Interviewer: The target is a restriction endonuclease from Streptomyces: MWDFTQYAHIKELRDVASKYPEVEGLVGGDYLIDPDVTVGVPGRFGTSLRAVASCKWTIRSDRAQNVRHEFNSLIKSRRGRAPHLIAVTAEPLPSRLSSLTQGMGEIDAVYHVAYSLIDEAVKEYKPLRSGSGDVSQLKHWERMTLQGRLRDYRNLADDILAD

The starting minibinder is: GREYKEQEVKFVSDGKEKTIKVELPADVNVDKFKVLDDEALAESLFKGKLSEEEQKKYIILLLAKKAMESDDPDEKEEARRMYELVLRR

Predicted starting complex, target first:
């Protein structure tokens, strides 16, 4: 993790802390971040961190907060260009997905492994009565997809490499 | 006139068996399809254990289940109609 150029100063601090156990407690737990997936690209001064993905089966409020906390630490401790900070999930319930897409911008976007199936299911779940289209799950899905906060996993590679 | 009765639909939520009461036509066999909770459905979506058609049905059933838990009677009525539609297919 910390071999990327944006975090080389963190690696140096961890190396010092490992030699002096009494210091490890003072530097905090943010240095123990172990993201699920990292994508590096070559740069002038070494490998630059391009993207970090957090992979979650399902989303509950504590899991969403853990992702945001981890990503906030990556934002605050970086030197240089920020990586893409994204989540990948299989959570089928739109209201739970919305808990992950919310926040102060710690998560750039959420990518769903079964996006098209949920999109089809949500659209097929039409109200049978005229003017009664405001089922909260449908509203969550439509809002997130319209805003680009929830995306198809198949677009992930193109999205993080588009510059 | 189709006859409706209150039927108990069983599902697993947070590793525990739970039931919900749904007014469905008497000829609907609720035991034909188990309602998957969001954990089980997410595992199926991630690992691809079910056909795409089965996965779509279970997503719709999950949406209907959540709407049935609402205090809004309009939301409940739309959910019952969608539940009936999916279980007949």
């Amino acid at each position: 993790m910390w071999d990327f150029t944006q975090y080389a100063h963190i690696k140096e601090l961890r190396d010092v802390a490992s030699k002096y156990p009494e210091v490890e407690g003072l530097v905090g737990g943010d240095y123990l971040i172990d993201p699920d997936v990292t994508v590096g690209v070559p740069g002038r001064f070494g490998t630059s961190l391009r993207a970090v993905a957090s992979c979650k089966w399902t989303i509950r409020s504590d899991r969403a907060q853990n992702v945001r906390h981890e990503f906030n630490s990556l934002i605050k401790s970086r030197r240089g260009r920020a990586p893409h900070l994204i989540a990948v999930t299989a959570e089928p319930l739109p209201s739970r997905l919305s808990s992950l897409t919310q926040g102060m911008g710690e998560i750039d976007a959420v990518y769903h492994v079964a996006y098209s199936l949920i999109d089809e299911a949500v659209k097929e779940y039409k109200p049978l009565r005229s003017g009664s289209g405001d089922v909260s799950q449908l509203k969550h899905w439509e809002r997130m997809t319209l805003q680009g906060r929830l995306r198809d996993y198949r677009n992930l590679a193109d999205d993080i490499l588009a510059d | 006139g189709r006859e409706y009765k209150e039927q108990e639909v069983k599902f697993v939520s947070d590793g525990k068996e739970k039931t919900i009461k749904v007014e469905l036509p008497a000829d609907v066999n609720v035991d034909k399809f188990k309602v998957l909770d969001d954990e089980a459905l997410a595992e199926s979506l991630f690992k691809g254990k079910l056909s795409e058609e089965e996965q779509k049905k279970y997503i719709i059933l999950l949406l209907a289940k959540k709407a049935m838990e609402s205090d809004d009677p309009d939301e409940k009525e739309e959910a019952r109609r969608m539940y009936e539609l999916v279980l007949r297919r």

Designer: Every structure and binding effect discussed here is computed, not measured.

Interviewer: Relative to the start, is the D38E and K66E candidate a tighter or looser binder?

Designer: Much tighter, by prediction, so it becomes the parent sequence. In the binder's first helix, Glu38 keeps aspartate's salt bridge to target Arg96 and its contact with Pro92. In the second helix, residue 66 leaves target Leu93 and grazes Gln137. Binder Asp14 also gains a bridge to target Arg96. Neither substitution can be credited alone.

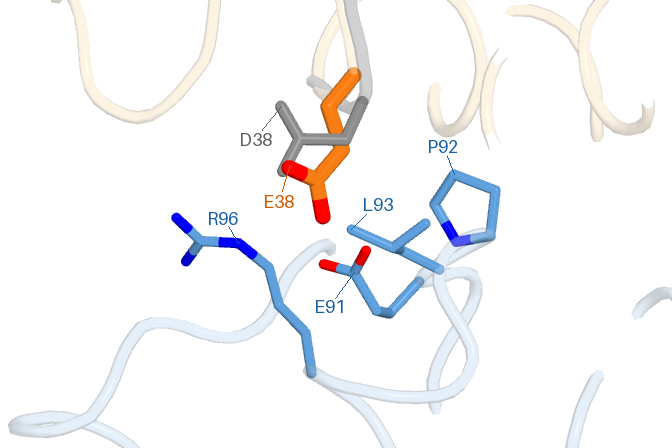
D38E beside target Glu91, Pro92, Leu93 and Arg96, with the old side chain gray, the new one orange and target residues blue. Dashes in these pictures mark polar contacts in a single prediction; the text follows the consensus of the predictions, so the two can differ.

Interviewer: Do V28I and K65A leave binding better or worse?

Designer: Better, as modelled, and both carry forward. Neither binder position, 28 in a loop or 65 in the second helix, holds a lasting target contact before or after, so contacts don't explain the gain.

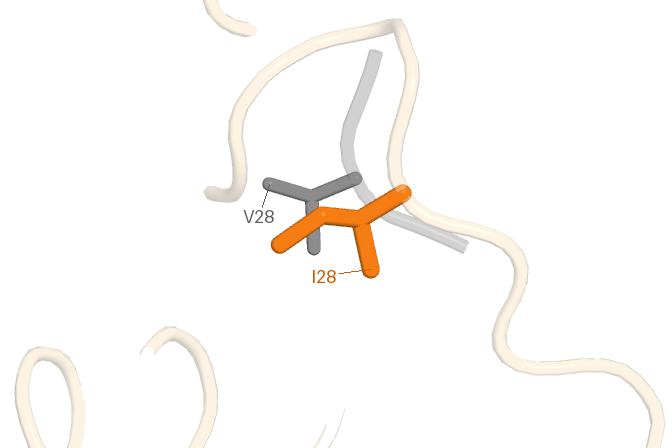
V28I, with no target residue near enough to show.

Interviewer: Rate F46M: helps, hurts, or neutral?

Designer: It helps predicted binding and joins the parent sequence. Like phenylalanine, this first-helix methionine lies against target Trp57 and Val113, but it also reaches Ala90. A flexible hydrophobic chain may fit more comfortably, allowing the new backbone hydrogen bond from binder Ala42 to target Trp57.

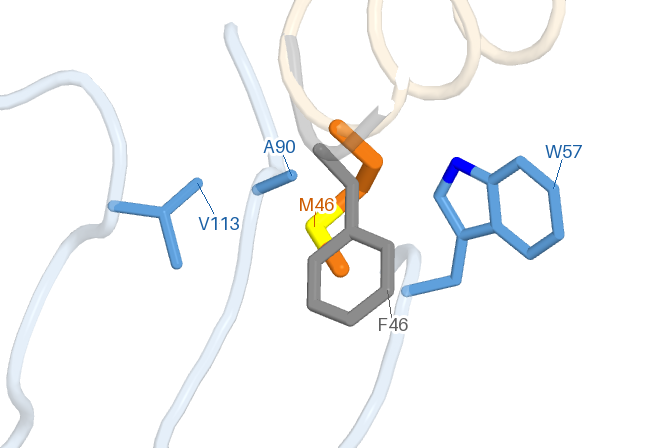
F46M beside target Trp57, Ala90 and Val113.

Interviewer: Do E38D and M46F push affinity up or down?

Designer: Sharply down, in the prediction. The shorter Asp38 still pairs with target Arg96 but no longer rests against Glu91, Pro92 and Leu93. Binder Phe46 keeps methionine's neighbours, yet Ala42 loses its hydrogen bond. Both reversions are dropped.

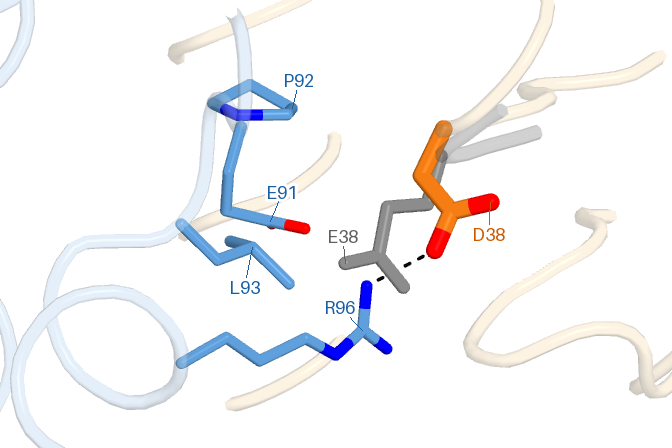
E38D beside target Glu91, Pro92, Leu93 and Arg96.

Interviewer: Is L62R with L63Y an upgrade?

Designer: No, a predicted sideways move, so the parent sequence stands. On the second helix, Tyr63 keeps leucine's contacts and adds others, including a hydrogen bond to target Pro92's backbone. Arg62 shifts from target Pro92 to Leu93, bringing positive charge near Arg96. Gains and costs may cancel.

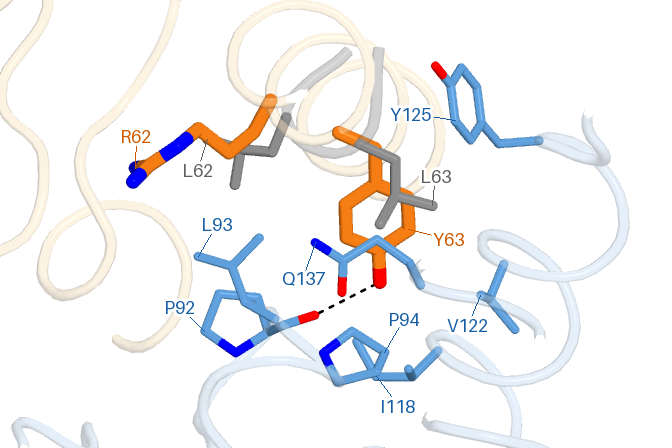
L63Y and L62R among target Pro92, Leu93, Pro94, Val122, Tyr125 and Gln137.

Interviewer: Is the M46Q and Q55I candidate tighter or looser?

Designer: Far looser, as computed. Gln46 retains target Trp57 but loses Ala90 and Val113, suggesting that a polar amide suits this hydrophobic patch poorly. Second-helix residue 55 touches target Leu117 either way, though it could share the blame.

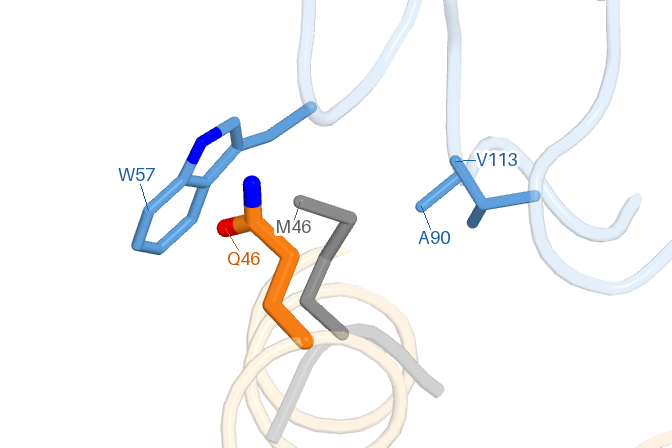
M46Q beside target Trp57, Ala90 and Val113.

Interviewer: Tell me whether E38D with E66K binds better or worse.

Designer: Worse, by prediction. Asp38 again gives up packing against target Glu91, Pro92 and Leu93, while Lys66 trades a hydrogen bond to target Gln137 for contact with Leu93. This supports keeping both glutamates, without separating their contributions.

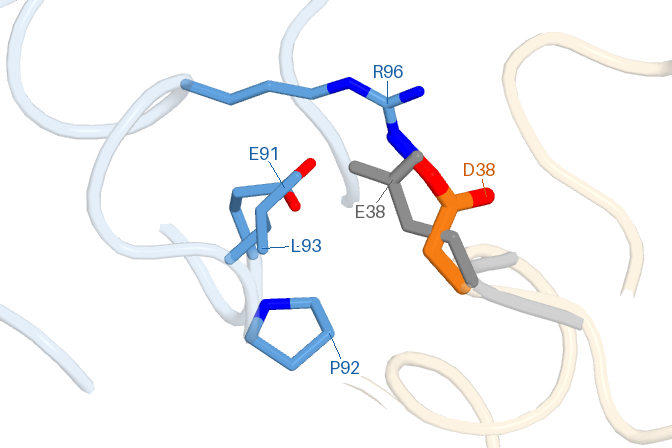
E38D near target Glu91, Pro92, Leu93 and Arg96.

Interviewer: Does D14G help, hurt, or do neither?

Designer: It is predicted to be neutral and isn't kept. Glycine in this binder loop only brushes target Arg60 and Arg96, whereas aspartate lies against both and forms a salt bridge with the latter. That bridge appears dispensable.

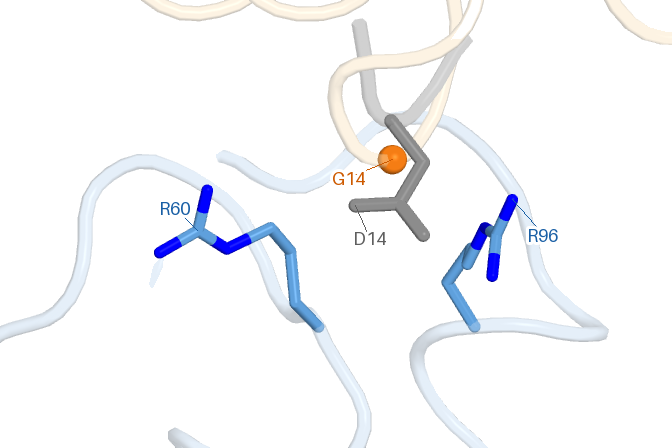
D14G beside target Arg60 and Arg96.

Interviewer: Does A42I move affinity up or down?

Designer: Down, as modelled. This first-helix alanine touches target Ala90 and hydrogen-bonds through its backbone to Trp57. Isoleucine adds packing with target Trp57, Thr58 and Pro92 but loses that bond. Its branched bulk probably prevents the helix from settling as closely.

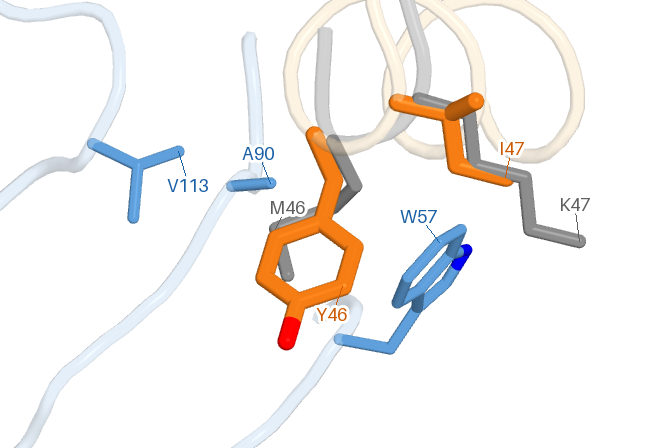
M46Y and K47I beside target Trp57, Ala90 and Val113.

Interviewer: And is the pair M46Y and K47I an upgrade?

Designer: No, a predicted downgrade. Tyr46 keeps target Trp57 and Val113 but loses Ala90, and binder Ala42's hydrogen bond disappears. A rigid ring may again fit less well than methionine. Neighbouring residue 47 touches target Trp57 before and after, and its share is unresolved.

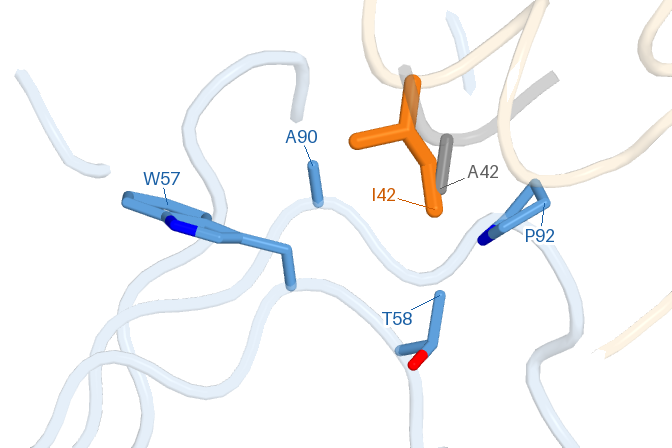
A42I beside target Trp57, Thr58, Ala90 and Pro92.

Interviewer: Is the K10T candidate tighter or looser?

Designer: Neither; its computed affinity about matches that of the parent sequence, which stays. Neither lysine nor threonine at this position in the binder's first strand makes sustained contact with the target.

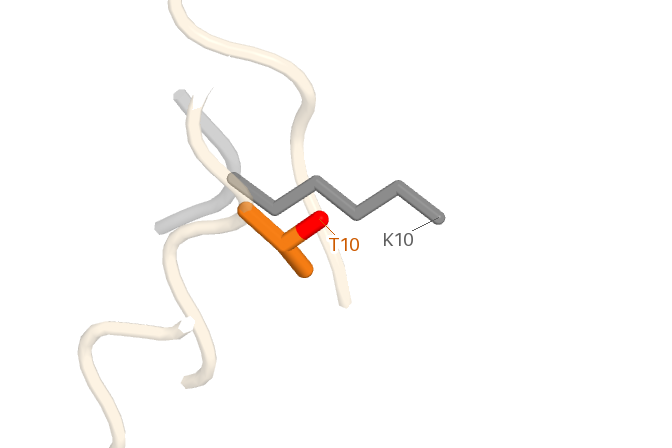
K10T, with no target residue close enough to appear.

Interviewer: Does K56Y leave binding better or worse?

Designer: Much worse, by prediction. On the second helix, tyrosine preserves lysine's packing against target Leu117, Glu120 and Ala121, but forfeits the salt bridges to Glu120 and Glu124. This acidic stretch of the target's helix appears to need a positive partner.

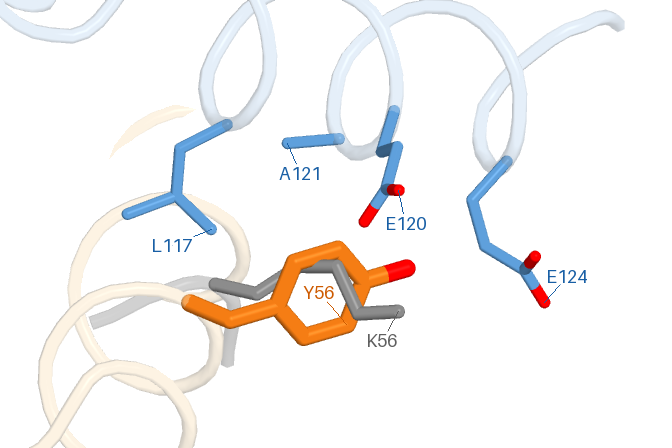
K56Y beside target Leu117, Glu120, Ala121 and Glu124.

Interviewer: How do you rate K56R with E78Y?

Designer: Neutral for predicted binding, so neither is adopted. Arg56 keeps the bridge to target Glu120, though not Glu124, consistent with positive charge mattering here. In the third helix, Tyr78 hydrogen-bonds to the target backbone at Lys126 instead of Arg129 and lies along Tyr125 through Leu128, which may compensate.

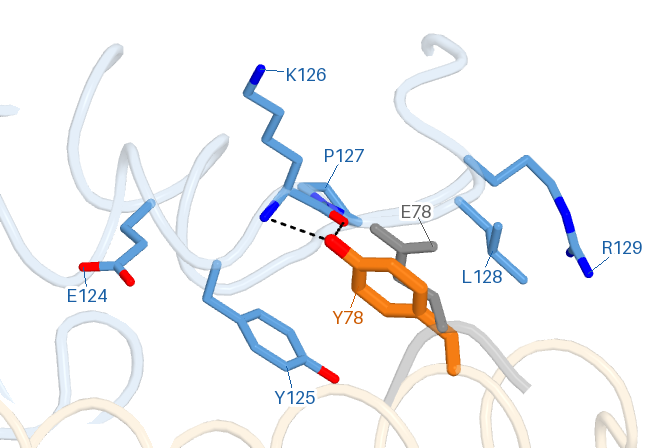
E78Y beside target Tyr125, Lys126, Pro127, Leu128 and Arg129.

Interviewer: Would Q55V and E78L push affinity up or down?

Designer: Down, as computed, and the binder sits differently. Val55 loses glutamine's contact with target Leu117. Leu78 leaves target Leu128 and Arg129 for the patch around Pro94, Val122 and Tyr125, which binder Leu63 occupies in the parent sequence. A new hydrophobic side chain may encourage this competing arrangement.

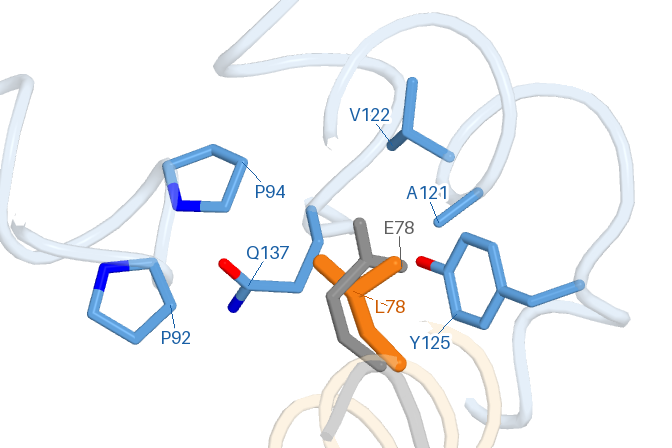
E78L near target Pro94, Ala121, Val122, Tyr125 and Gln137, with the old binder overlaid on the new pose.

Interviewer: Is L62F with E78M an upgrade?

Designer: No, a large predicted downgrade, again with the binder repositioned. Leu62 touches target Pro92, whereas Phe62 finds no stable partner. Met78 leaves target Leu128 and Arg129 for much the same patch as Leu78. Either substitution could contribute to the shift.

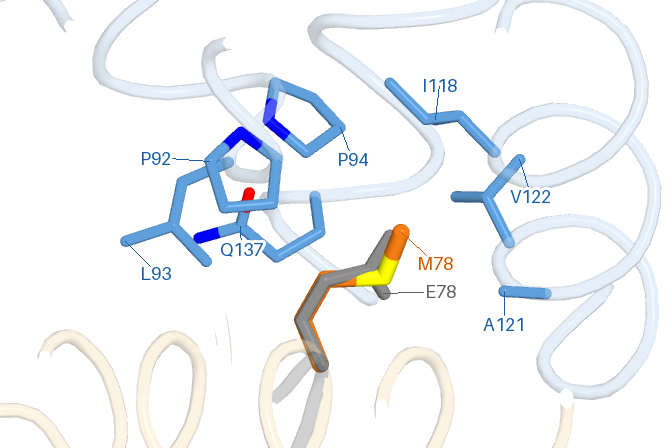
E78M near target Leu93, Pro94, Ala121, Val122 and Gln137, with the old binder overlaid on the new pose.

Interviewer: Is the E38D and L62A candidate tighter or looser?

Designer: Far looser, by prediction. Asp38 keeps its bridge to target Arg96 but swaps packing along Glu91 to Leu93 for Thr58. Ala62 loses target Pro92 and only skims Leu93. Shortening both side chains probably leaves that target loop poorly covered.

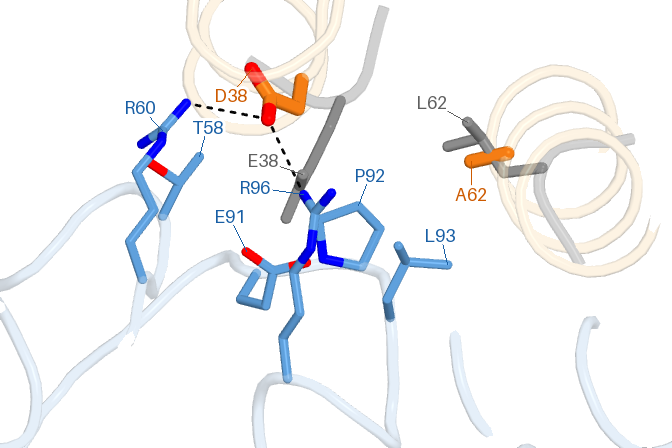
E38D and L62A near target Thr58, Glu91, Pro92, Leu93 and Arg96.

Interviewer: Which design comes out best overall?

Designer: The one carrying V28I, D38E, F46M, K65A and K66E. It is predicted to bind far better than the start, with moderate confidence in its interface: GREYKEQEVKFVSDGKEKTIKVELPADINVDKFKVLDEEALAESLMKGKLSEEEQKKYIILLLAAEAMESDDPDEKEEARRMYELVLRR

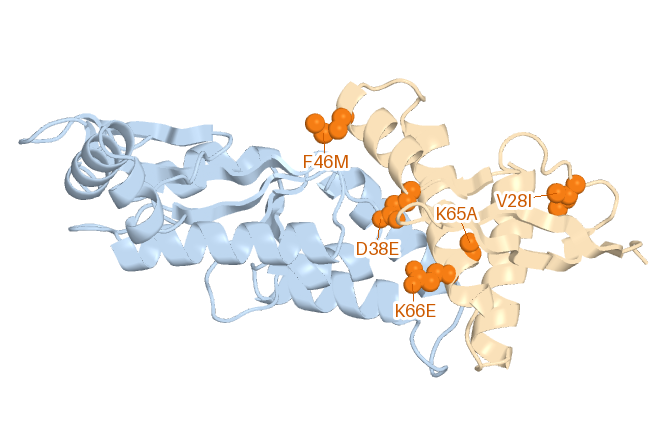
The whole final complex, with the target pale blue, the binder pale orange and side chains that differ from the start as orange spheres.

Interviewer: What does this target want from a binder?

Designer: On the binder's first helix, the predictions favor glutamate at 38, pairing with target Arg96 while covering the Pro92 loop, and a small alanine at 42 and flexible methionine at 46 beside target Trp57 and Ala90. On the second, they favor positive charge at 56 facing target Glu120 and Glu124, with leucines at 62 and 63 against the target's nonpolar surface, although an arginine and tyrosine pair does about as well. Glutamate at 66, near target Gln137, is supported only together with Glu38.

They disfavor bulk at 42, a ring at 46 and loss of charge at 56. From paired substitutions alone, they also caution against aspartate at 38, glutamine at 46, alanine or phenylalanine at 62, and leucine or methionine at 78.